The target is an EthD family reductase from Alphaproteobacteria, possibly just one domain of it: MAVAQLLVYSNPAAGKEAEYNRWYDEQHIPDLLKIPGVVAAQRFTTDGGEWSYVTVYELDTADQAMVMEGIQSRVDTPAMVMSDAIDLETVKMVFCAAASPRQSR

The starting binder is a nanobody (VHH) of 117 residues: QVQLVESGGGLVQAGGSLRLSCAASGISIRFYTIAWYRQDPGKQRALVARIYPNGSTIYDDSVKGRFTISRDNAKNTVHLQMNSLKPEDTAVYYCNAEASFLGLDYWGQGTQVTVSS

Modelled complex:
Amino acid sequence: MAVAQLLVYSNPAAGKEAEYNRWYDEQHIPDLLKIPGVVAAQRFTTDGGEWSYVTVYELDTADQAMVMEGIQSRVDTPAMVMSDAIDLETVKMVFCAAASPRQSR
Amino acid sequence: QVQLVESGGGLVQAGGSLRLSCAASGISIRFYTIAWYRQDPGKQRALVARIYPNGSTIYDDSVKGRFTISRDNAKNTVHLQMNSLKPEDTAVYYCNAEASFLGLDYWGQGTQVTVSS
């Protein structure tokens, strides 16, 4: 049950989009899903602008410090393998807490 | 455990050259922005040169054309080639590794550079 989201905007490194998508789908998402508090993930393409892709992680906690520590302790270890195919210069992370109850039709 | 170890400092006459090295362990520098900072007594550390994961670089205006930052990801080291040294380049130089979008920030212990006239 999601109570918050982590949005991660990113771009492939120049000329490495196929490698970026394979790594993201096959390695990165699975690694992130093992972090306590991260319960689901979905990647989206954007309609332009500074970022070509955004990943939405659904969180079962609003404790963003806990989630960030989970990422920090794993990055560049076997628990979270990184890739040259992501442009780290443009990565933007946004933690989002619910501002309202979920509404639906 | 992350460690950054600077070397290559020392005493050199004006007009000379030094090559500073920063050896990293516990992280792969490939994924970090690496920088050299200098510190004068009583002042905050000031940026000298920075190299991003994609290889692009930024230099302080006072060192442009004289200093070159480079990275060797295979050896997990970063270098600062310091040419045409001036007495005003005298300072303690620190290596910094940063992944700012993750809030990670590591520093070495510093190496003294002294340029005599």
């Amino acid at each position: 049950m999601a109570v918050a989201q982590l949005l991660v905007y990113s771009n492939p490194a120049a000329g490495k989009e196929a490698e970026y998508n394979r790594w993201y789908d096959e390695q990165h998402i699975p690694d992130l899903l093992k972090i306590p508090g991260v319960v689901a993930a979905q990647r989206f393409t954007t309609d332009g602008g500074e970022w070509s892709y955004v990943t939405v992680y659904e969180l079962d906690t609003a404790d963003q410090a806990m989630v960030m520590e989970g990422i920090q302790s794993r990055v560049d270890t076997p628990a979270m393998v990184m890739s040259d195919a992501i442009d780290l210069e443009t990565v933007k992370m946004v933690f989002c807490a619910a501002a309202s109850p979920r509404q639906s039709r | 455990q992350v460690q950054l170890v600077e070397s290559g400092g020392g005493l050199v006459q004006a007009g000379g050259s030094l090559r500073l090295s920063c050896a990293a362990s516990g992280i792969s520098i490939r994924f970090y922005t690496i920088a050299w900072y200098r510190q004068d007594p009583g002042k905050q550390r000031a940026l000298v040169a920075r190299i991003y994961p994609n290889g692009s670089t930024i230099y302080d205006d006072s060192v442009k054309g004289r200093f070159t930052i480079s990275r060797d990801n295979a050896k997990n080291t970063v270098h600062l080639q310091m040419n045409s040294l001036k007495p005003e380049d005298t300072a303690v130089y620190y290596c910094n590794a940063e992944a700012s979008f993750l809030g990670l920030d590591y520093w070495g212990q510093g190496t003294q550079v002294t340029v005599s006239s």

The site is a stretch of target helix and loop running roughly from Met68 to Met93. It mixes hydrophobic residues (Val75, Met82, Leu88, Val91) with acidic ones (Asp76, Asp84, Glu89). Numbering is sequential along each chain, without an antibody scheme. All structures and binding outcomes here are computational predictions, not experimental measurements.

In the starting binder's CDR1, Arg30 forms a salt bridge with target Asp84, and Phe31 rests against Asp76, Met82 and Leu88. In CDR2, Tyr52 lies against target Glu89, and Pro53 against Leu88 and Glu89. In CDR3, Phe101 covers target Leu88 and Val91, Leu102 touches Val75 and makes a backbone hydrogen bond to Gln72, and Leu104 leans on Gln72. This binder is the first working design.

## Mutant 1: N54Q and F101V

Our model suggests that N54Q with F101V severely hinders recognition of the target. Binder Asn54 only grazes target Glu89, while Phe101 covers Leu88 and Val91. With both replaced, the model cannot place the binder reliably. A short, branched valine may fail to fill the ring's space, but the longer glutamine could also contribute. Neither edit is kept.

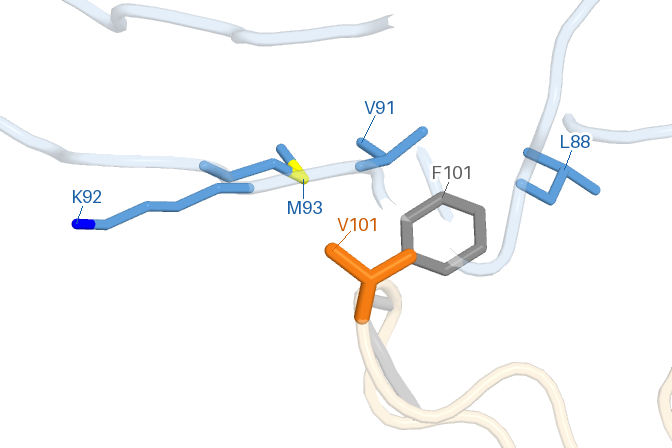
F101V beside target Leu88, Val91, Lys92 and Met93, with the old side chain gray, the new one orange and the target's residues blue. The close-ups each come from a single predicted structure, whose polar contacts are dashed; the text goes by what most predictions agree on, which may be fewer bonds.

## Mutant 2: F101L

Once F101L is introduced, the predicted interaction weakens sharply. The binder again has no dependable placement, this time from a single edit. Leucine is as comfortable among hydrophobic residues as phenylalanine, so the ring's size or flat shape probably matters against target Leu88 and Val91. Phe101 stays.

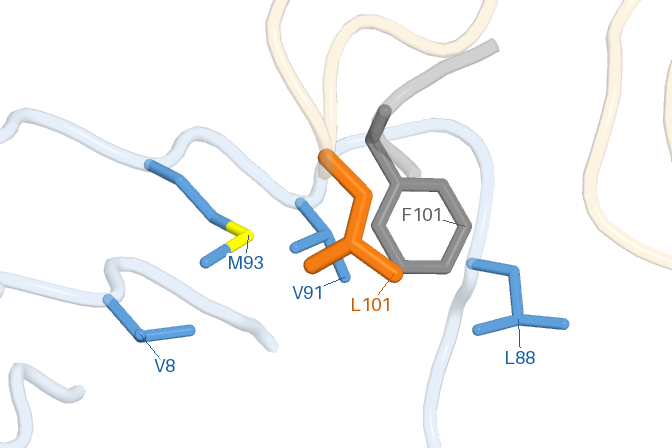
F101L with target Val8, Leu88, Val91 and Met93.

## Mutant 3: S28T and F101Y

Put simply, S28T with F101Y is predicted to make the binder stick much more tightly. Where binder Ser28 only brushes target Asp76, Thr28 makes both a backbone and a side-chain hydrogen bond to it. Threonine's extra methyl may hold the hydroxyl in a useful orientation. Tyr101 keeps an aromatic ring against target Leu88 and Val91. The new bonds are the visible difference, but either edit could carry the gain. Both enter the working design.

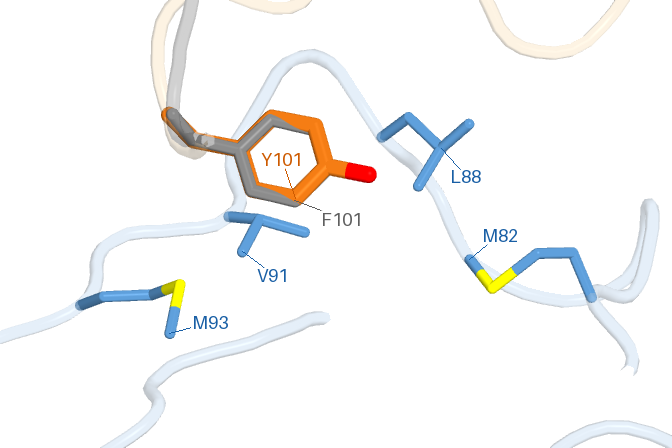
F101Y with target Met82, Leu88, Val91 and Met93.

## Mutant 4: Y101I

The binder with Y101I is a far weaker predicted hit than the working design. With binder Tyr101 gone from target Leu88 and Val91, no trustworthy arrangement of the complex emerges. Like leucine, isoleucine offers hydrophobic bulk without a broad, flat face, which seems insufficient here. Tyr101 is retained.

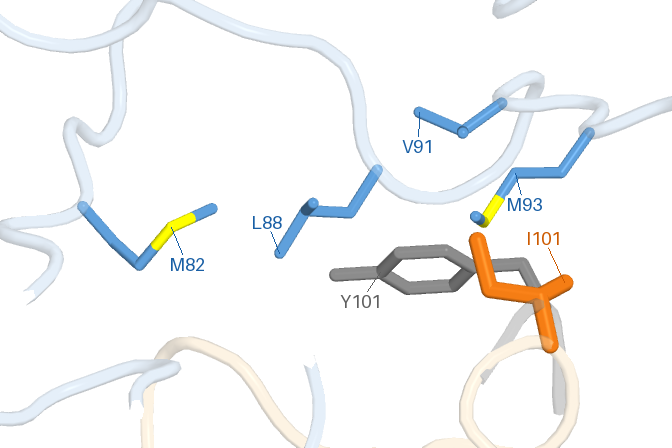
Y101I with target Met82, Leu88, Val91 and Met93.

## Mutant 5: P53T

For the P53T variant, predicted affinity rises relative to the working design. Binder Pro53 simply rests against target Leu88 and Glu89. Thr53 keeps the Leu88 contact and hydrogen bonds to Glu89 through both backbone and side chain, and binder Thr33 gains a hydrogen bond to Glu89 too. Proline has neither a backbone NH nor a hydroxyl to donate, so better pairing with this acidic residue is a plausible explanation. P53T is carried forward.

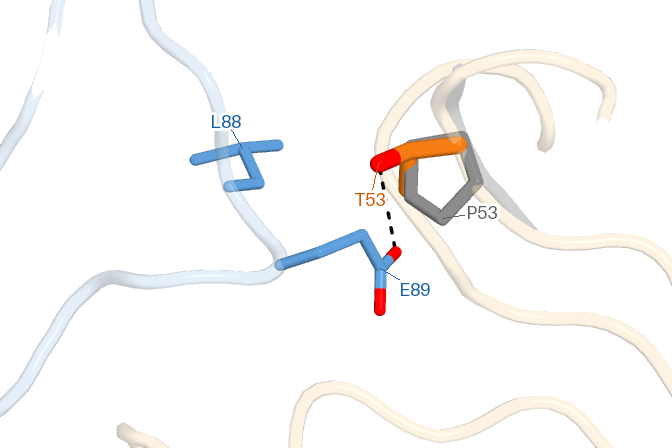
P53T with target Leu88 and Glu89.

## Mutant 6: Y101Q

The model suggests that Y101Q hinders recognition of the target. Binder Gln101 still reaches target Val91 but loses Leu88, and binder Thr53 loses its hold on Leu88 as well. The ring may therefore help seat the neighboring loop. Polar glutamine costs less than isoleucine does, although on a different background, which again suggests that hydrophobicity alone does not explain this position. The edit is dropped.

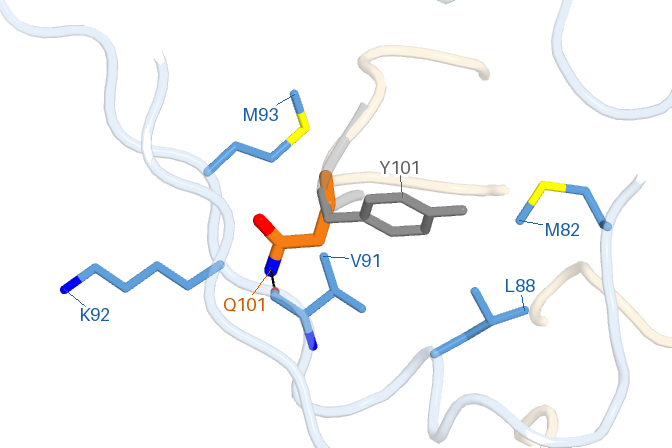
Y101Q with target Met82, Leu88, Val91, Lys92 and Met93.

## Mutant 7: R30K

With R30K in place, the modelled interaction strengthens. Binder Lys30 forms a salt bridge with target Asp84, just as Arg30 does. A positive charge suits that partner either way, and the contacts do not explain why lysine is preferred. Lys30 joins the working design.

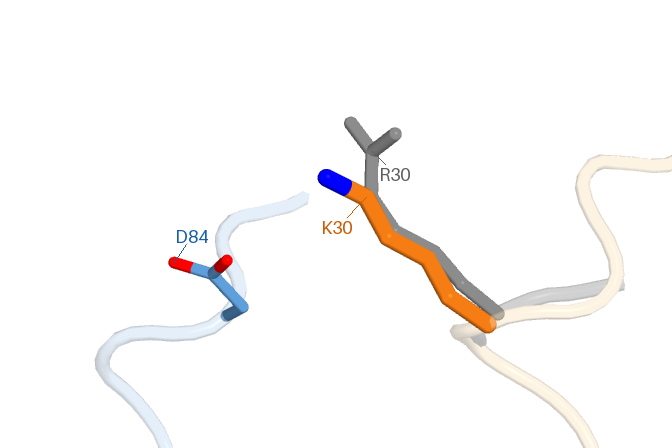
R30K with target Asp84.

## Mutant 8: T28K, T33Y and Y52R

In short, T28K, T33Y and Y52R together are expected to make the binder stick much less tightly. Binder Lys28 keeps the backbone bond to target Asp76 and trades threonine's side-chain hydrogen bond for a salt bridge and close contact. Tyr33 still hydrogen bonds to target Glu89 and now presses against it, while Arg52 takes over Tyr52's contact there. Binder Asn54 also moves against Glu89 and gains a backbone hydrogen bond.

These contacts look favorable and do not account for the loss. Crowding around Glu89, or the cost of stripping water from charged groups, might be responsible, but no edit can be singled out. All three are discarded.

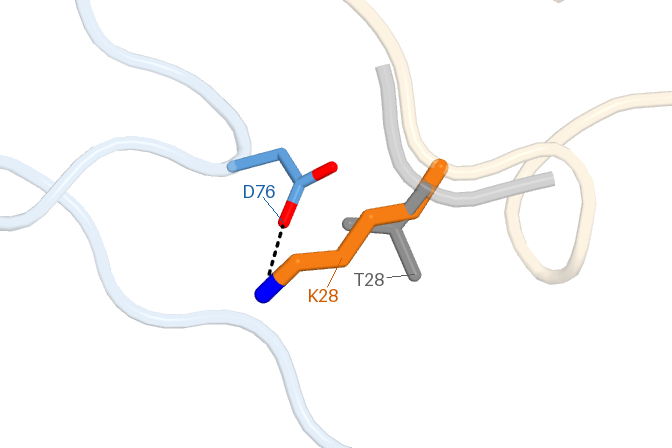
T28K with target Asp76.

## Mutant 9: I27N and Y32T

Carrying I27N and Y32T, the binder is a much weaker computed hit than the working design. Binder Ile27 only skims target Asp76, and Tyr32 skims Val75 and Asp76, yet replacing them leaves the binding orientation uncertain. Both edits put smaller polar residues in place of bulky ones, which may remove support for CDR1's shape. The working design is unchanged.

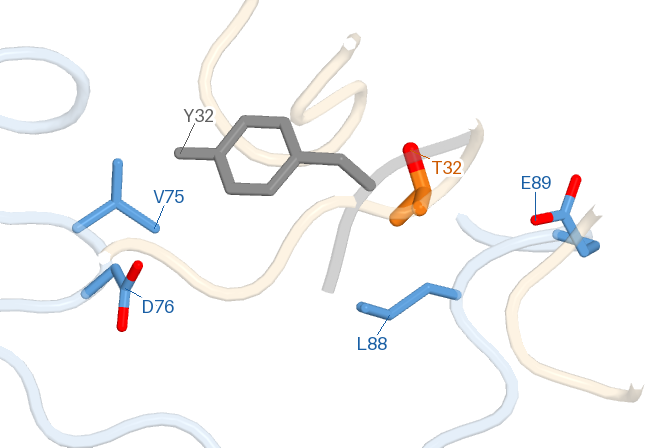
Y32T with target Val75, Asp76, Leu88 and Glu89, the variant laid onto the earlier design's pose.

## Mutant 10: T53H

For T53H, predicted affinity falls below that of the working design. Binder His53 matches Thr53 in touching target Leu88 and Glu89 and in both kinds of hydrogen bond to Glu89. The contacts give no reason for the drop, though the larger imidazole may fit less comfortably than a compact threonine. Thr53 stays.

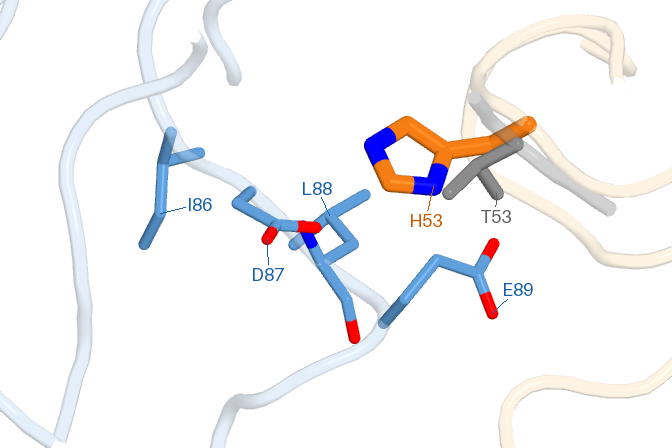
T53H with target Ile86, Asp87, Leu88 and Glu89.

## Mutant 11: F31Y and L104P

Our model suggests that F31Y with L104P greatly impairs recognition of the target. The binder settles into a different pose. In the working design, its Phe31 sits against target Met82, Ser83 and Leu88, whereas Tyr31 ends up on Glu69, Gln72 and Ser73. Binder Pro104 has no lasting contact to replace Leu104's with Gln72. The added hydroxyl may be unwelcome in a largely hydrophobic spot, or proline may distort CDR3, and this mutant cannot tell us which. Neither is kept.

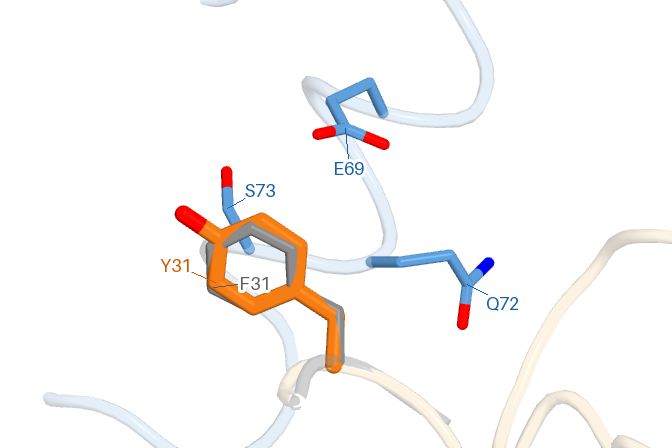
F31Y with target Glu69, Gln72 and Ser73, the old binder laid onto the new pose.

## Mutant 12: Y32L

Once Y32L is introduced, the predicted interaction becomes much weaker. Binder Leu32 loses Tyr32's light touch on target Val75 and Asp76. That seems too little contact to explain so large an effect, so the ring may be bracing the binder's own loops. This single edit shows that position 32 is sensitive, which fits mutant 9 without clearing I27N. Tyr32 remains.

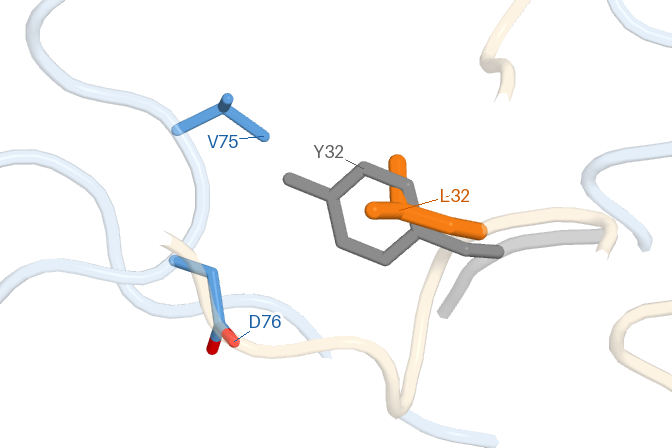
Y32L with target Val75 and Asp76.

## Mutant 13: I29V, Y52L and G103N

Put simply, I29V, Y52L and G103N are predicted to make the binder stick more tightly. Binder position 29 has no consistent target contact as either isoleucine or valine. Leu52 lies against target Glu89 as Tyr52 does, so a ring appears dispensable there. Asn103 lightly touches target Met68 and Gln72, where Gly103 brushes only Gln72. Meanwhile, binder Tyr101 extends its contact to target Met93. A subtle reseating of the loops could explain the gain, but credit cannot be divided. All three enter the working design.

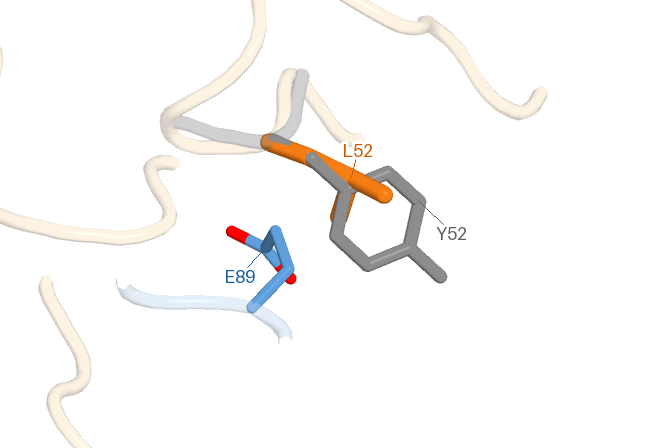
Y52L with target Glu89.

## Mutant 14: F31L, Y32M and Y101D

The binder with F31L, Y32M and Y101D is a far weaker predicted hit than the working design. The model finds no convincing way to seat it. Three binder rings go at once: Phe31 from target Met82, Ser83 and Leu88, Tyr32 from beside Val75 and Asp76, and Tyr101 from Leu88, Val91 and Met93. Aspartate also brings a negative charge to a hydrophobic patch near Glu89. Any of these changes could hurt, and none is adopted.

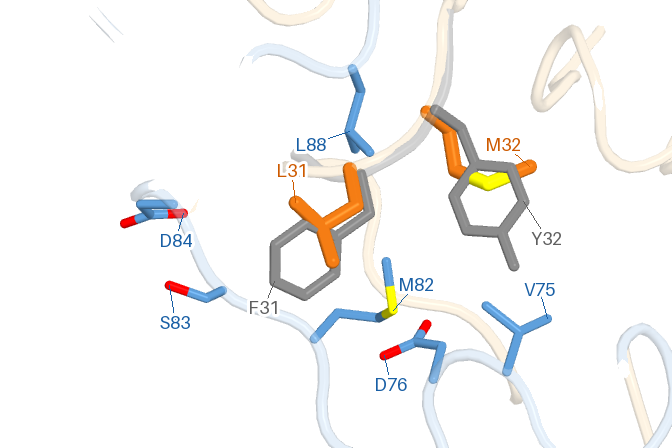
F31L and Y32M with target Val75, Asp76, Met82, Ser83, Asp84 and Leu88, the variant laid onto the earlier design's pose.

## Mutant 15: Y101F and L104T

For the variant with Y101F and L104T, computed affinity falls steeply. Binder Phe101 keeps Tyr101's contacts with target Leu88, Val91 and Met93, while the shorter Thr104 only grazes Gln72, where Leu104 rests firmly. The visible loss is at 104, but tyrosine's hydroxyl may matter too, since F101Y is part of the large gain in mutant 3. Both edits are set aside.

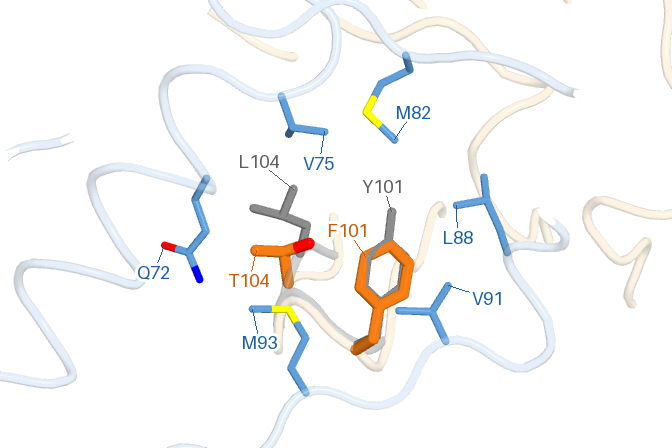
Y101F and L104T with target Gln72, Val75, Met82, Leu88, Val91 and Met93.

## Mutant 16: I27V, Y32E and L104G

The model suggests that I27V, Y32E and L104G strongly hinder recognition of the target. The binder's placement becomes unreliable. Val27 trims a binder side chain near target Asp76, Glu32 brings a like charge toward that same aspartate, and Gly104 removes the side chain that leans on Gln72. Repulsion and loosened loops are both plausible, though losing Tyr32 might be enough, given mutant 12. None is kept.

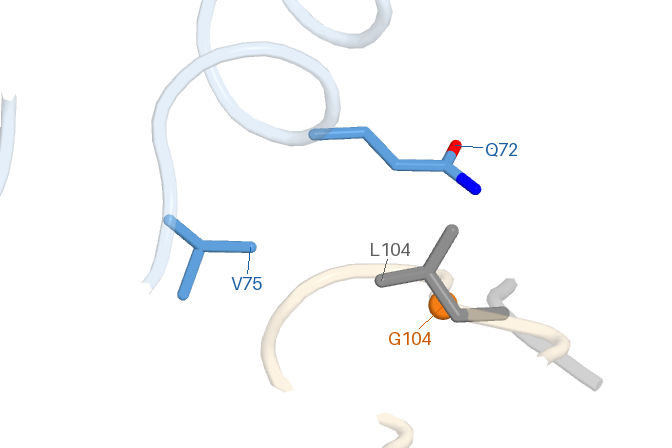
L104G with target Gln72 and Val75.

## The best design and what the target favors

The best design overall is mutant 13, which differs from the start by S28T, I29V, R30K, Y52L, P53T, F101Y and G103N. It is predicted to bind far better than the starting nanobody, and the model is confident in its interface.

Its sequence is: QVQLVESGGGLVQAGGSLRLSCAASGITVKFYTIAWYRQDPGKQRALVARILTNGSTIYDDSVKGRFTISRDNAKNTVHLQMNSLKPEDTAVYYCNAEASYLNLDYWGQGTQVTVSS

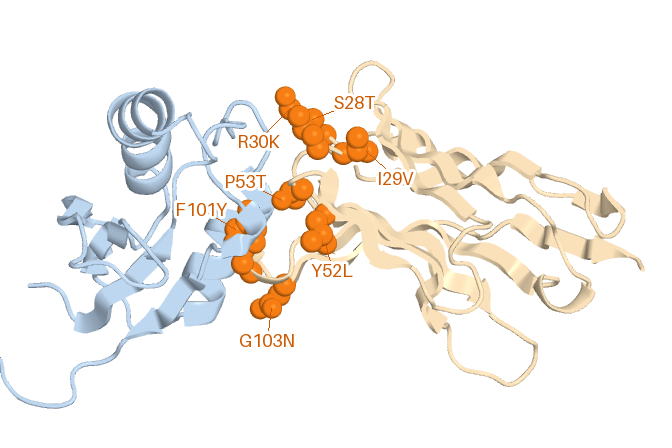
The whole final complex, with the target pale blue, the binder pale orange and the side chains that differ from the start as orange spheres.

The predictions favor aromatic rings over the target's hydrophobic center: binder Tyr101 on Leu88, Val91 and Met93, and Phe31 on Met82, Ser83 and Leu88. The evidence is firmest at 101, where leucine, isoleucine and glutamine each lose as single edits. Position 31 is only ever changed alongside others.

Around that center, they favor compact hydrogen bond donors, with binder Thr28 facing target Asp76 and Thr53 facing Glu89, plus Lys30 for the salt bridge to Asp84. Leucine is sufficient at binder position 52. On the other flank, binder Leu102 holds target Gln72 and Val75, and Leu104 rests on Gln72. Leu102 is never varied, and every mutant that replaces Leu104 fares much worse, always with other edits present.

The predictions argue against giving up the ring at 101, replacing Tyr32 just because it makes little contact, or swapping Thr53 for the bulkier histidine. They also caution against loading several large or positive side chains around Asp76 and Glu89 at once, even when that adds contacts.